Engineer: The target is a DinB family protein from the Parcubacteria group: MTNKEFFLKTMADEAPRFRKAIDALPEDKLTHKVHDRARDAGNLAAQLAVQWKAISGIVTTGTPDFDPHEMESPSKADMLEKFDKYVPKMMEDVKNASDDEWENGEASMGDWKDTRSGMSWGFLFDAIHHRGQLTTYLRAMGAQVPAIYGPSADFQN

The starting minibinder is: GDDDDADLEAFVLYDDDDYATVYVVLTENGNSFAGAVRVPLDDGTARVTLESSYTGTVRTATVTFDGDTFTVVVDDDPDVRVRVTYR

Analyst: Every structure and binding verdict here is predicted from a modelled interface, not measured.

Engineer: What does Phe11Ile/Tyr14Glu/Ser32Asp do on the binder's first and third strands?

Analyst: Predicted affinity is far lower. In the starting design, our baseline, Phe11 rests against target Pro88, Tyr14 against target Glu5, Leu8 and Lys9, and Ser32 hydrogen-bonds to target Arg19. The new design cannot be placed reliably. Trading an aromatic ring for a charge near target Leu8 may hurt, but no change is isolated.

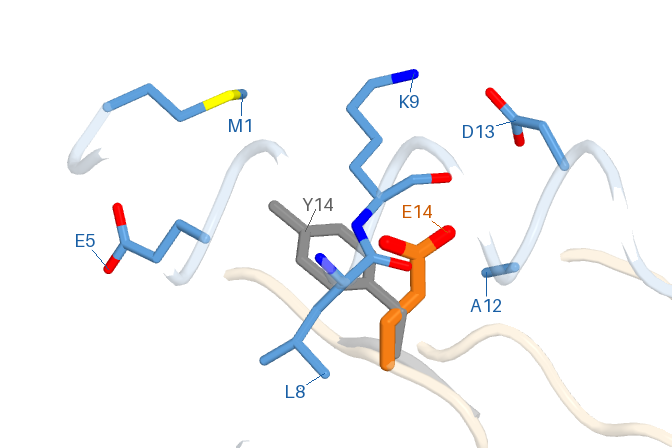
Tyr14Glu is overlaid on the baseline pose, old side chain gray and new orange, with target residues including Glu5, Leu8 and Lys9 in blue. Throughout, dashed lines are the polar contacts of just the one model drawn; some don't hold up in repeat predictions, and the text doesn't count them.

Engineer: And Thr27Tyr, on the second strand?

Analyst: The predicted effect is strongly negative. Binder Thr27 has no stable target contact, yet tyrosine leaves the binding position uncertain. Lost contacts don't explain this; the larger ring may not fit.

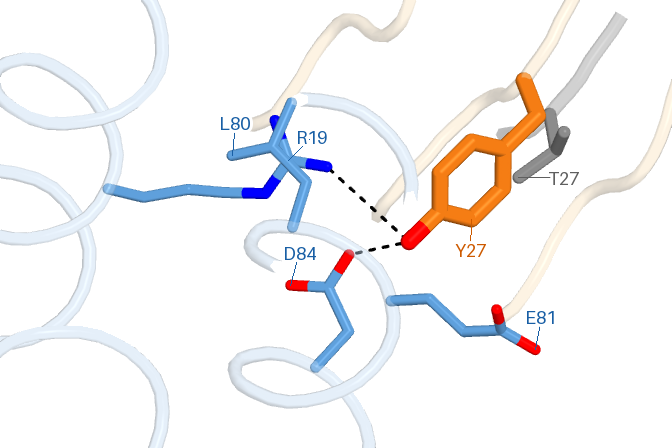
Thr27Tyr is shown with target Arg19, Leu80, Glu81 and Asp84.

Engineer: How about Ser52Asn, on the fourth strand?

Analyst: Predicted affinity is essentially unchanged, so the baseline stays. Serine's hydrogen bond to target Asp23 becomes a glancing contact. Binder Ser53 gains packing against target Asp23 and Ala24, while binder Tyr54 loses target Lys76, so these shifts may cancel.

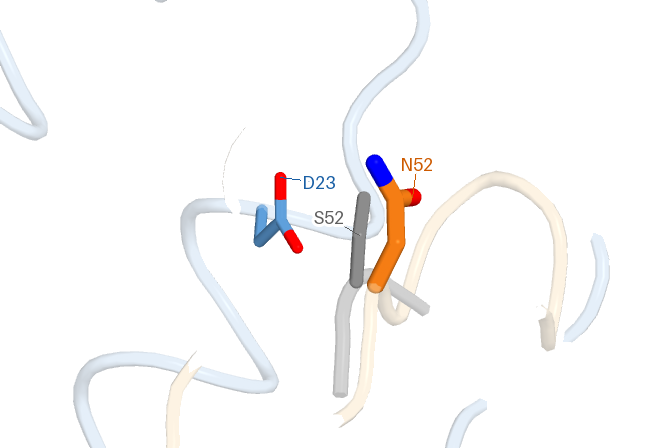
Ser52Asn is shown with target Asp23.

Engineer: What about Leu13Tyr/Asp15Tyr/Val25Glu, across the first two strands?

Analyst: It has much lower predicted affinity, with no dependable binding arrangement. In the baseline, Leu13 nestles against target Ala12, Pro88 and Met91, Asp15 forms a salt bridge with target Lys95, and Val25 lies against target Asp84. Crowding, a lost charge pair and repulsion could each contribute.

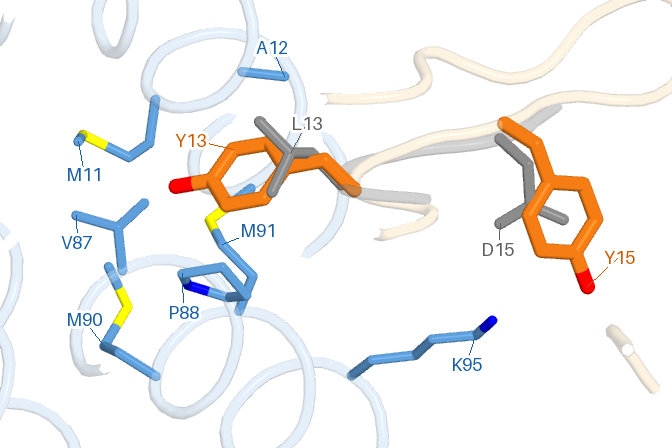
Leu13Tyr/Asp15Tyr is overlaid on the baseline pose near target Ala12, Pro88, Met91 and Lys95.

Engineer: And Val25Glu alone?

Analyst: Predicted affinity is again far lower, and the placement uncertain. A carboxylate replaces the neutral valine beside target Asp84, so repulsion is plausible. This change suffices for a large loss, though that doesn't clear the two tyrosines.

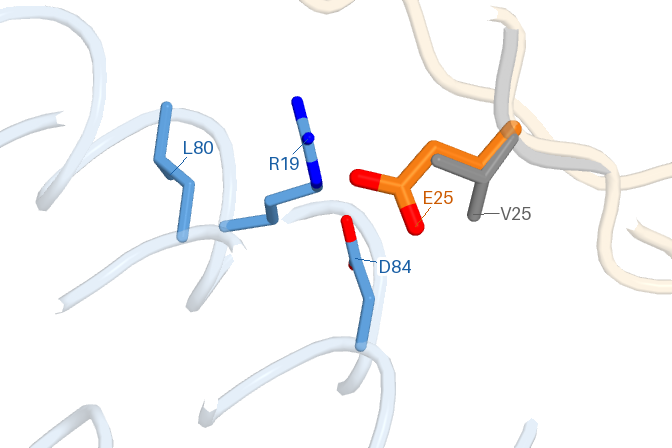
Val25Glu is overlaid on the baseline pose near target Arg19, Leu80 and Asp84.

Engineer: What happens with Glu9Arg/Tyr86Phe, on the first strand and a loop?

Analyst: Predicted affinity is higher, making this the baseline. Binder Glu9 has no lasting contact, whereas Arg9 grazes target Asp84. Binder position 86 has no stable contact either way. A positive charge may suit that acidic neighbourhood, but the two changes aren't separated.

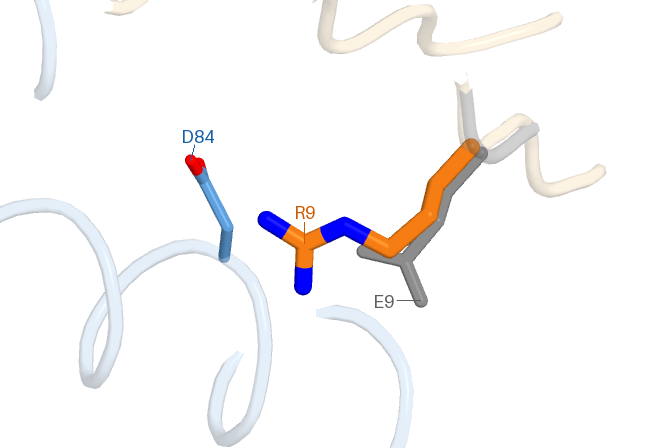
Glu9Arg is shown with target Asp84.

Engineer: How does Phe33Tyr fare, on the third strand?

Analyst: Its predicted effect is negative, so it is dropped. Both rings only brush target Arg19, and the contacts don't reveal why the added hydroxyl costs anything.

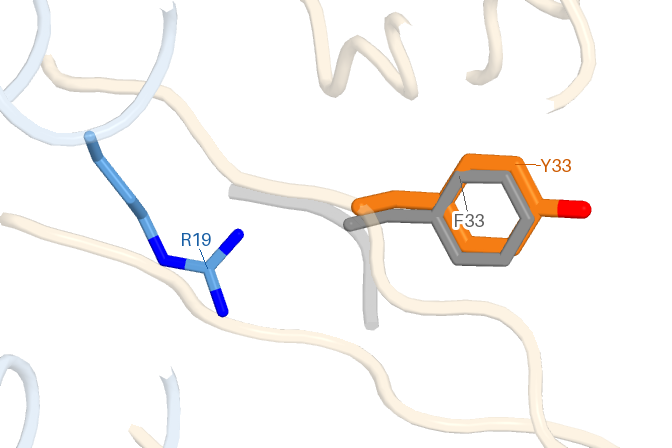
Phe33Tyr is shown with target Arg19.

Engineer: And Phe33Arg?

Analyst: The predicted effect is positive, and it joins the baseline. Arginine also just skims target Arg19, leaving the gain unexplained. Polarity alone seems insufficient, since tyrosine is also more polar than phenylalanine.

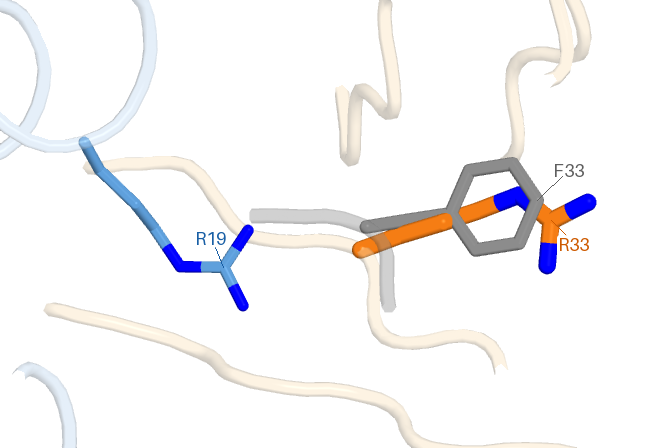
Phe33Arg is shown with target Arg19.

Engineer: What does Tyr14Arg/Ala34Trp do, on the first and third strands?

Analyst: Predicted affinity is much lower, and no reliable complex emerges. Baseline Tyr14 lies against target Leu8 and Lys9, and Ala34 against target Arg19. The new arginine might repel that lysine, and tryptophan might overfill alanine's space.

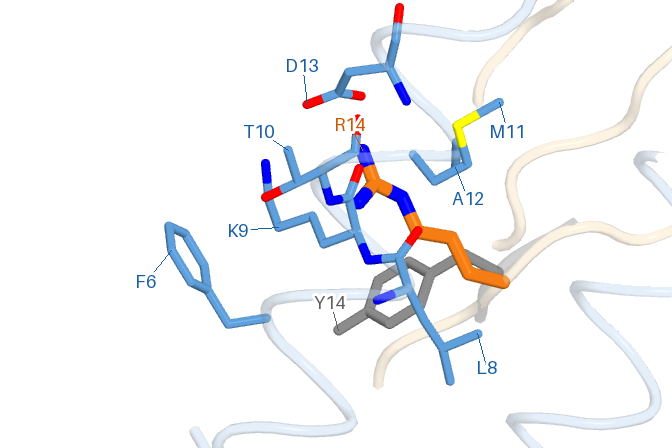
Tyr14Arg is overlaid on the baseline pose near target Leu8, Lys9, Ala12 and Asp13.

Engineer: How about Phe11Ser/Ser52Asn/Val58Thr, on the first, fourth and fifth strands?

Analyst: Predicted affinity is higher, and all three enter the baseline. Ser11 keeps the packing against target Pro88, position 52 still grazes target Asp23, and position 58 has no stable contact. Binder Arg38 gains a salt bridge to target Asp13, while binder Tyr14 and Tyr23 gain packing against target Ala12 and Asp84, respectively. Lost are binder Arg9's salt bridge to target Glu81, a hydrogen bond from binder Ser53 to target Asp23, and binder Tyr54's contact with target Lys76. The sheet may settle differently, but no single change earns the credit.

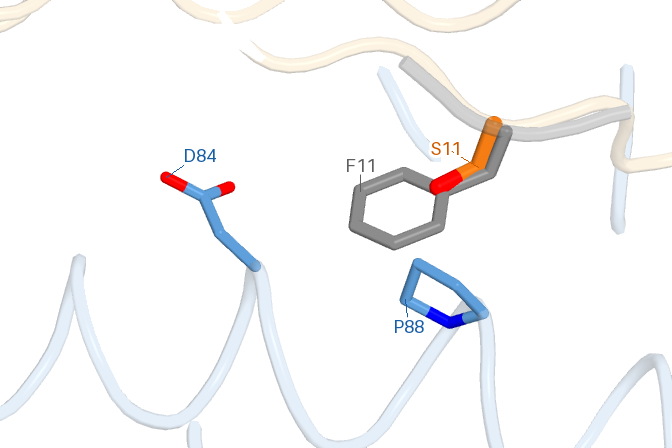
Phe11Ser is shown with target Asp84 and Pro88.

Engineer: What about Ser11Leu/Val25Asn?

Analyst: A large negative effect is predicted. Baseline Ser11 meets target Pro88 and Val25 meets target Asp84, but their replacements cannot be located confidently. Since binder position 11 accommodates phenylalanine in earlier designs, asparagine at 25 is a reasonable but unproven suspect.

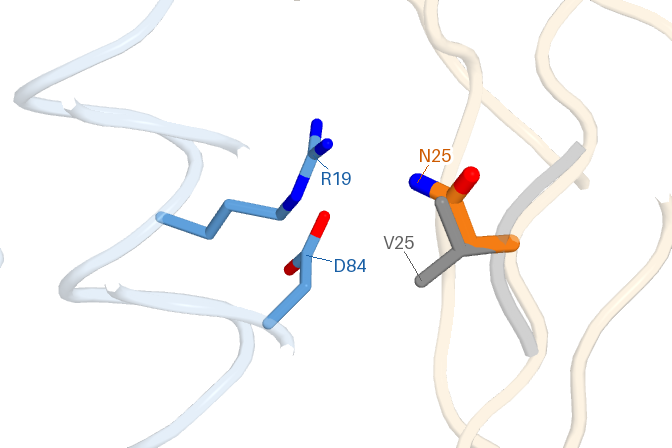
Val25Asn is overlaid on the baseline pose near target Arg19 and Asp84.

Engineer: And Tyr23Arg/Ser53Lys, on the second strand and a loop?

Analyst: Predicted affinity is far lower, with no trustworthy placement. Binder Tyr23 hydrogen-bonds to target Arg19 and Asp84, while binder Ser53 fits against target Lys20, Asp23 and Ala24. Both changes put long, positive side chains near positive target residues, possibly causing crowding and repulsion.

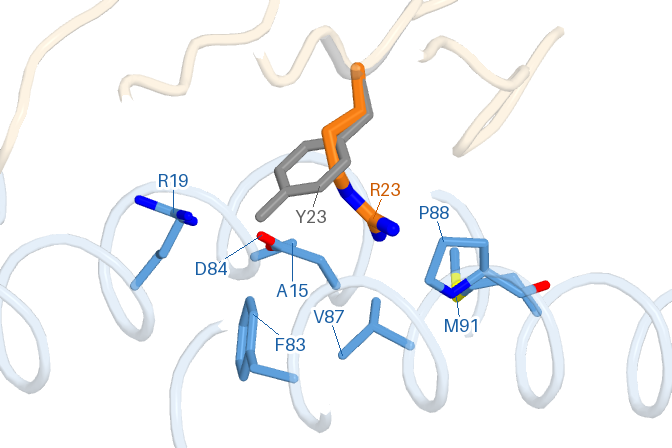
Tyr23Arg is overlaid on the baseline pose near target Arg19, Phe83, Asp84 and Val87.

Engineer: How does Ala6Asp/Asp15Glu/Val25Ala fare?

Analyst: The predicted effect is strongly negative. Binder loop position 6 still lacks stable contacts, Glu15 keeps the salt bridge to target Lys95, and Ala25 still meets target Asp84. However, binder Arg38 loses its bridge to target Asp13, and binder Ser53 loses target Ala24. Altered side-chain lengths may shift the sheet.

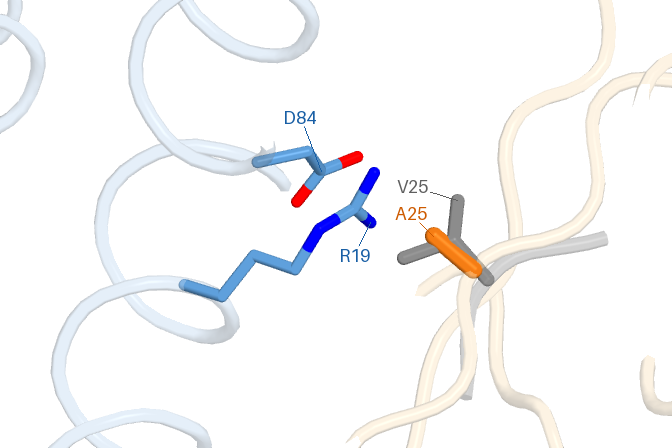
Val25Ala is shown with target Arg19 and Asp84.

Engineer: What does Arg9Met/Glu51Pro do, on the first and fourth strands?

Analyst: It gives much lower predicted affinity. Met9 sits more fully against target Asp84, but Pro51 loses glutamate's light contacts with target Arg19, Lys20 and Asp23. Binder Ser53 regains a hydrogen bond to target Asp23, while binder Tyr23 loses its bond to target Arg19, and binder Ser11 and Tyr14 lose target Pro88 and Ala12, respectively. Proline lacks a backbone hydrogen-bond donor and may distort the strand.

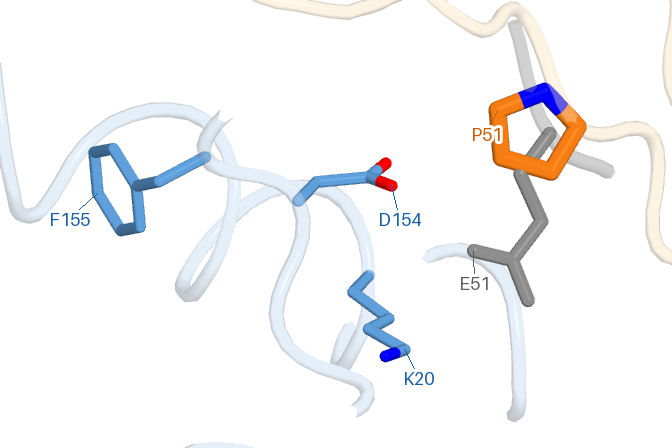
Glu51Pro is shown with target Lys20, Asp154 and Phe155.

Engineer: And Arg9Leu/Tyr54Trp/Gly56Asp, on the first strand, a loop and the fifth strand?

Analyst: Predicted affinity is far lower. Binder Tyr54 rests against target Ala24 and Pro26; tryptophan keeps the alanine, loses the proline and hydrogen-bonds to target Asp23's backbone. Leu9 loses arginine's light contact with target Asp84, binder Tyr23 loses its packing there, and position 56 remains without stable contacts. The new hydrogen bond apparently cannot compensate.

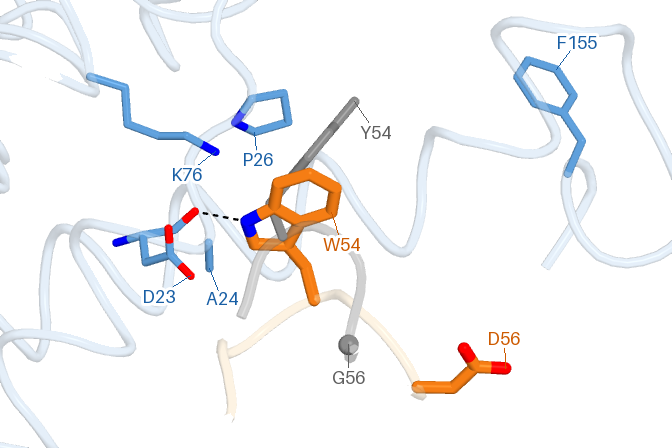
Tyr54Trp/Gly56Asp is shown with target Asp23, Ala24, Pro26 and Lys76.

Engineer: How about Asp15Glu/Ser32Ala/Arg38Tyr, on the first and third strands?

Analyst: The predicted effect is large and negative. Glu15 still pairs with target Lys95, but Ala32 loses the hydrogen bond to target Arg19. Tyr38 removes a like charge near target Lys9, yet reduces the salt bridge with target Asp13 to a hydrogen bond. Weaker polar pairing may be responsible, though Asp15Glu remains a suspect too.

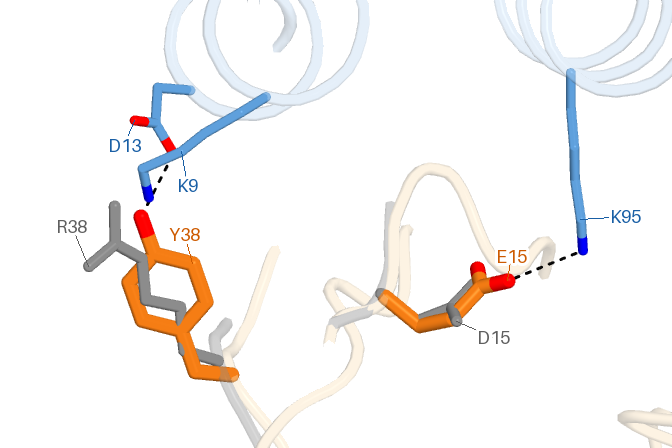
Arg38Tyr/Asp15Glu is shown with target Lys9, Asp13 and Lys95.

Engineer: Which design is best overall?

Analyst: The one carrying Glu9Arg/Phe11Ser/Phe33Arg/Ser52Asn/Val58Thr/Tyr86Phe, with a confidently modelled interface and far higher predicted affinity than the start: GDDDDADLRASVLYDDDDYATVYVVLTENGNSRAGAVRVPLDDGTARVTLENSYTGTTRTATVTFDGDTFTVVVDDDPDVRVRVTFR

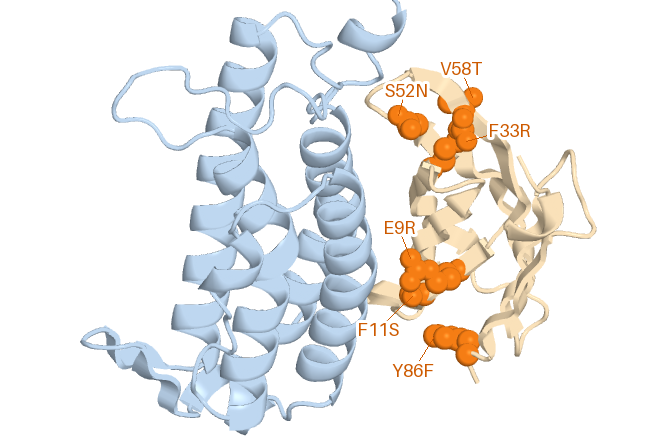
The final complex shows the target in pale blue and the binder in pale orange, with side chains differing from the start as orange spheres.

Engineer: What does this target want from a binder?

Analyst: The predictions favor a sheet lying closely against its helices. Binder Leu13 and Tyr14 supply hydrophobic and aromatic surface around target Leu8, Ala12, Pro88 and Met91. Binder Tyr23 and Ser32 offer hydroxyls to target Arg19, with the tyrosine also reaching target Asp84. Binder Asp15 and Arg38 complement target Lys95 and Asp13, while small Ser53 and aromatic Tyr54 in the binder's loop cover target Lys20 through Pro26.

They also favor valine at binder position 25, arginine at 33 and, less certainly, arginine at 9 and small residues at 11 and 34. The clearest things to avoid are glutamate at 25 and tyrosine at 27 or 33. Charges at 14 or 23 and proline at 51 look risky too, but that evidence comes only from combined changes.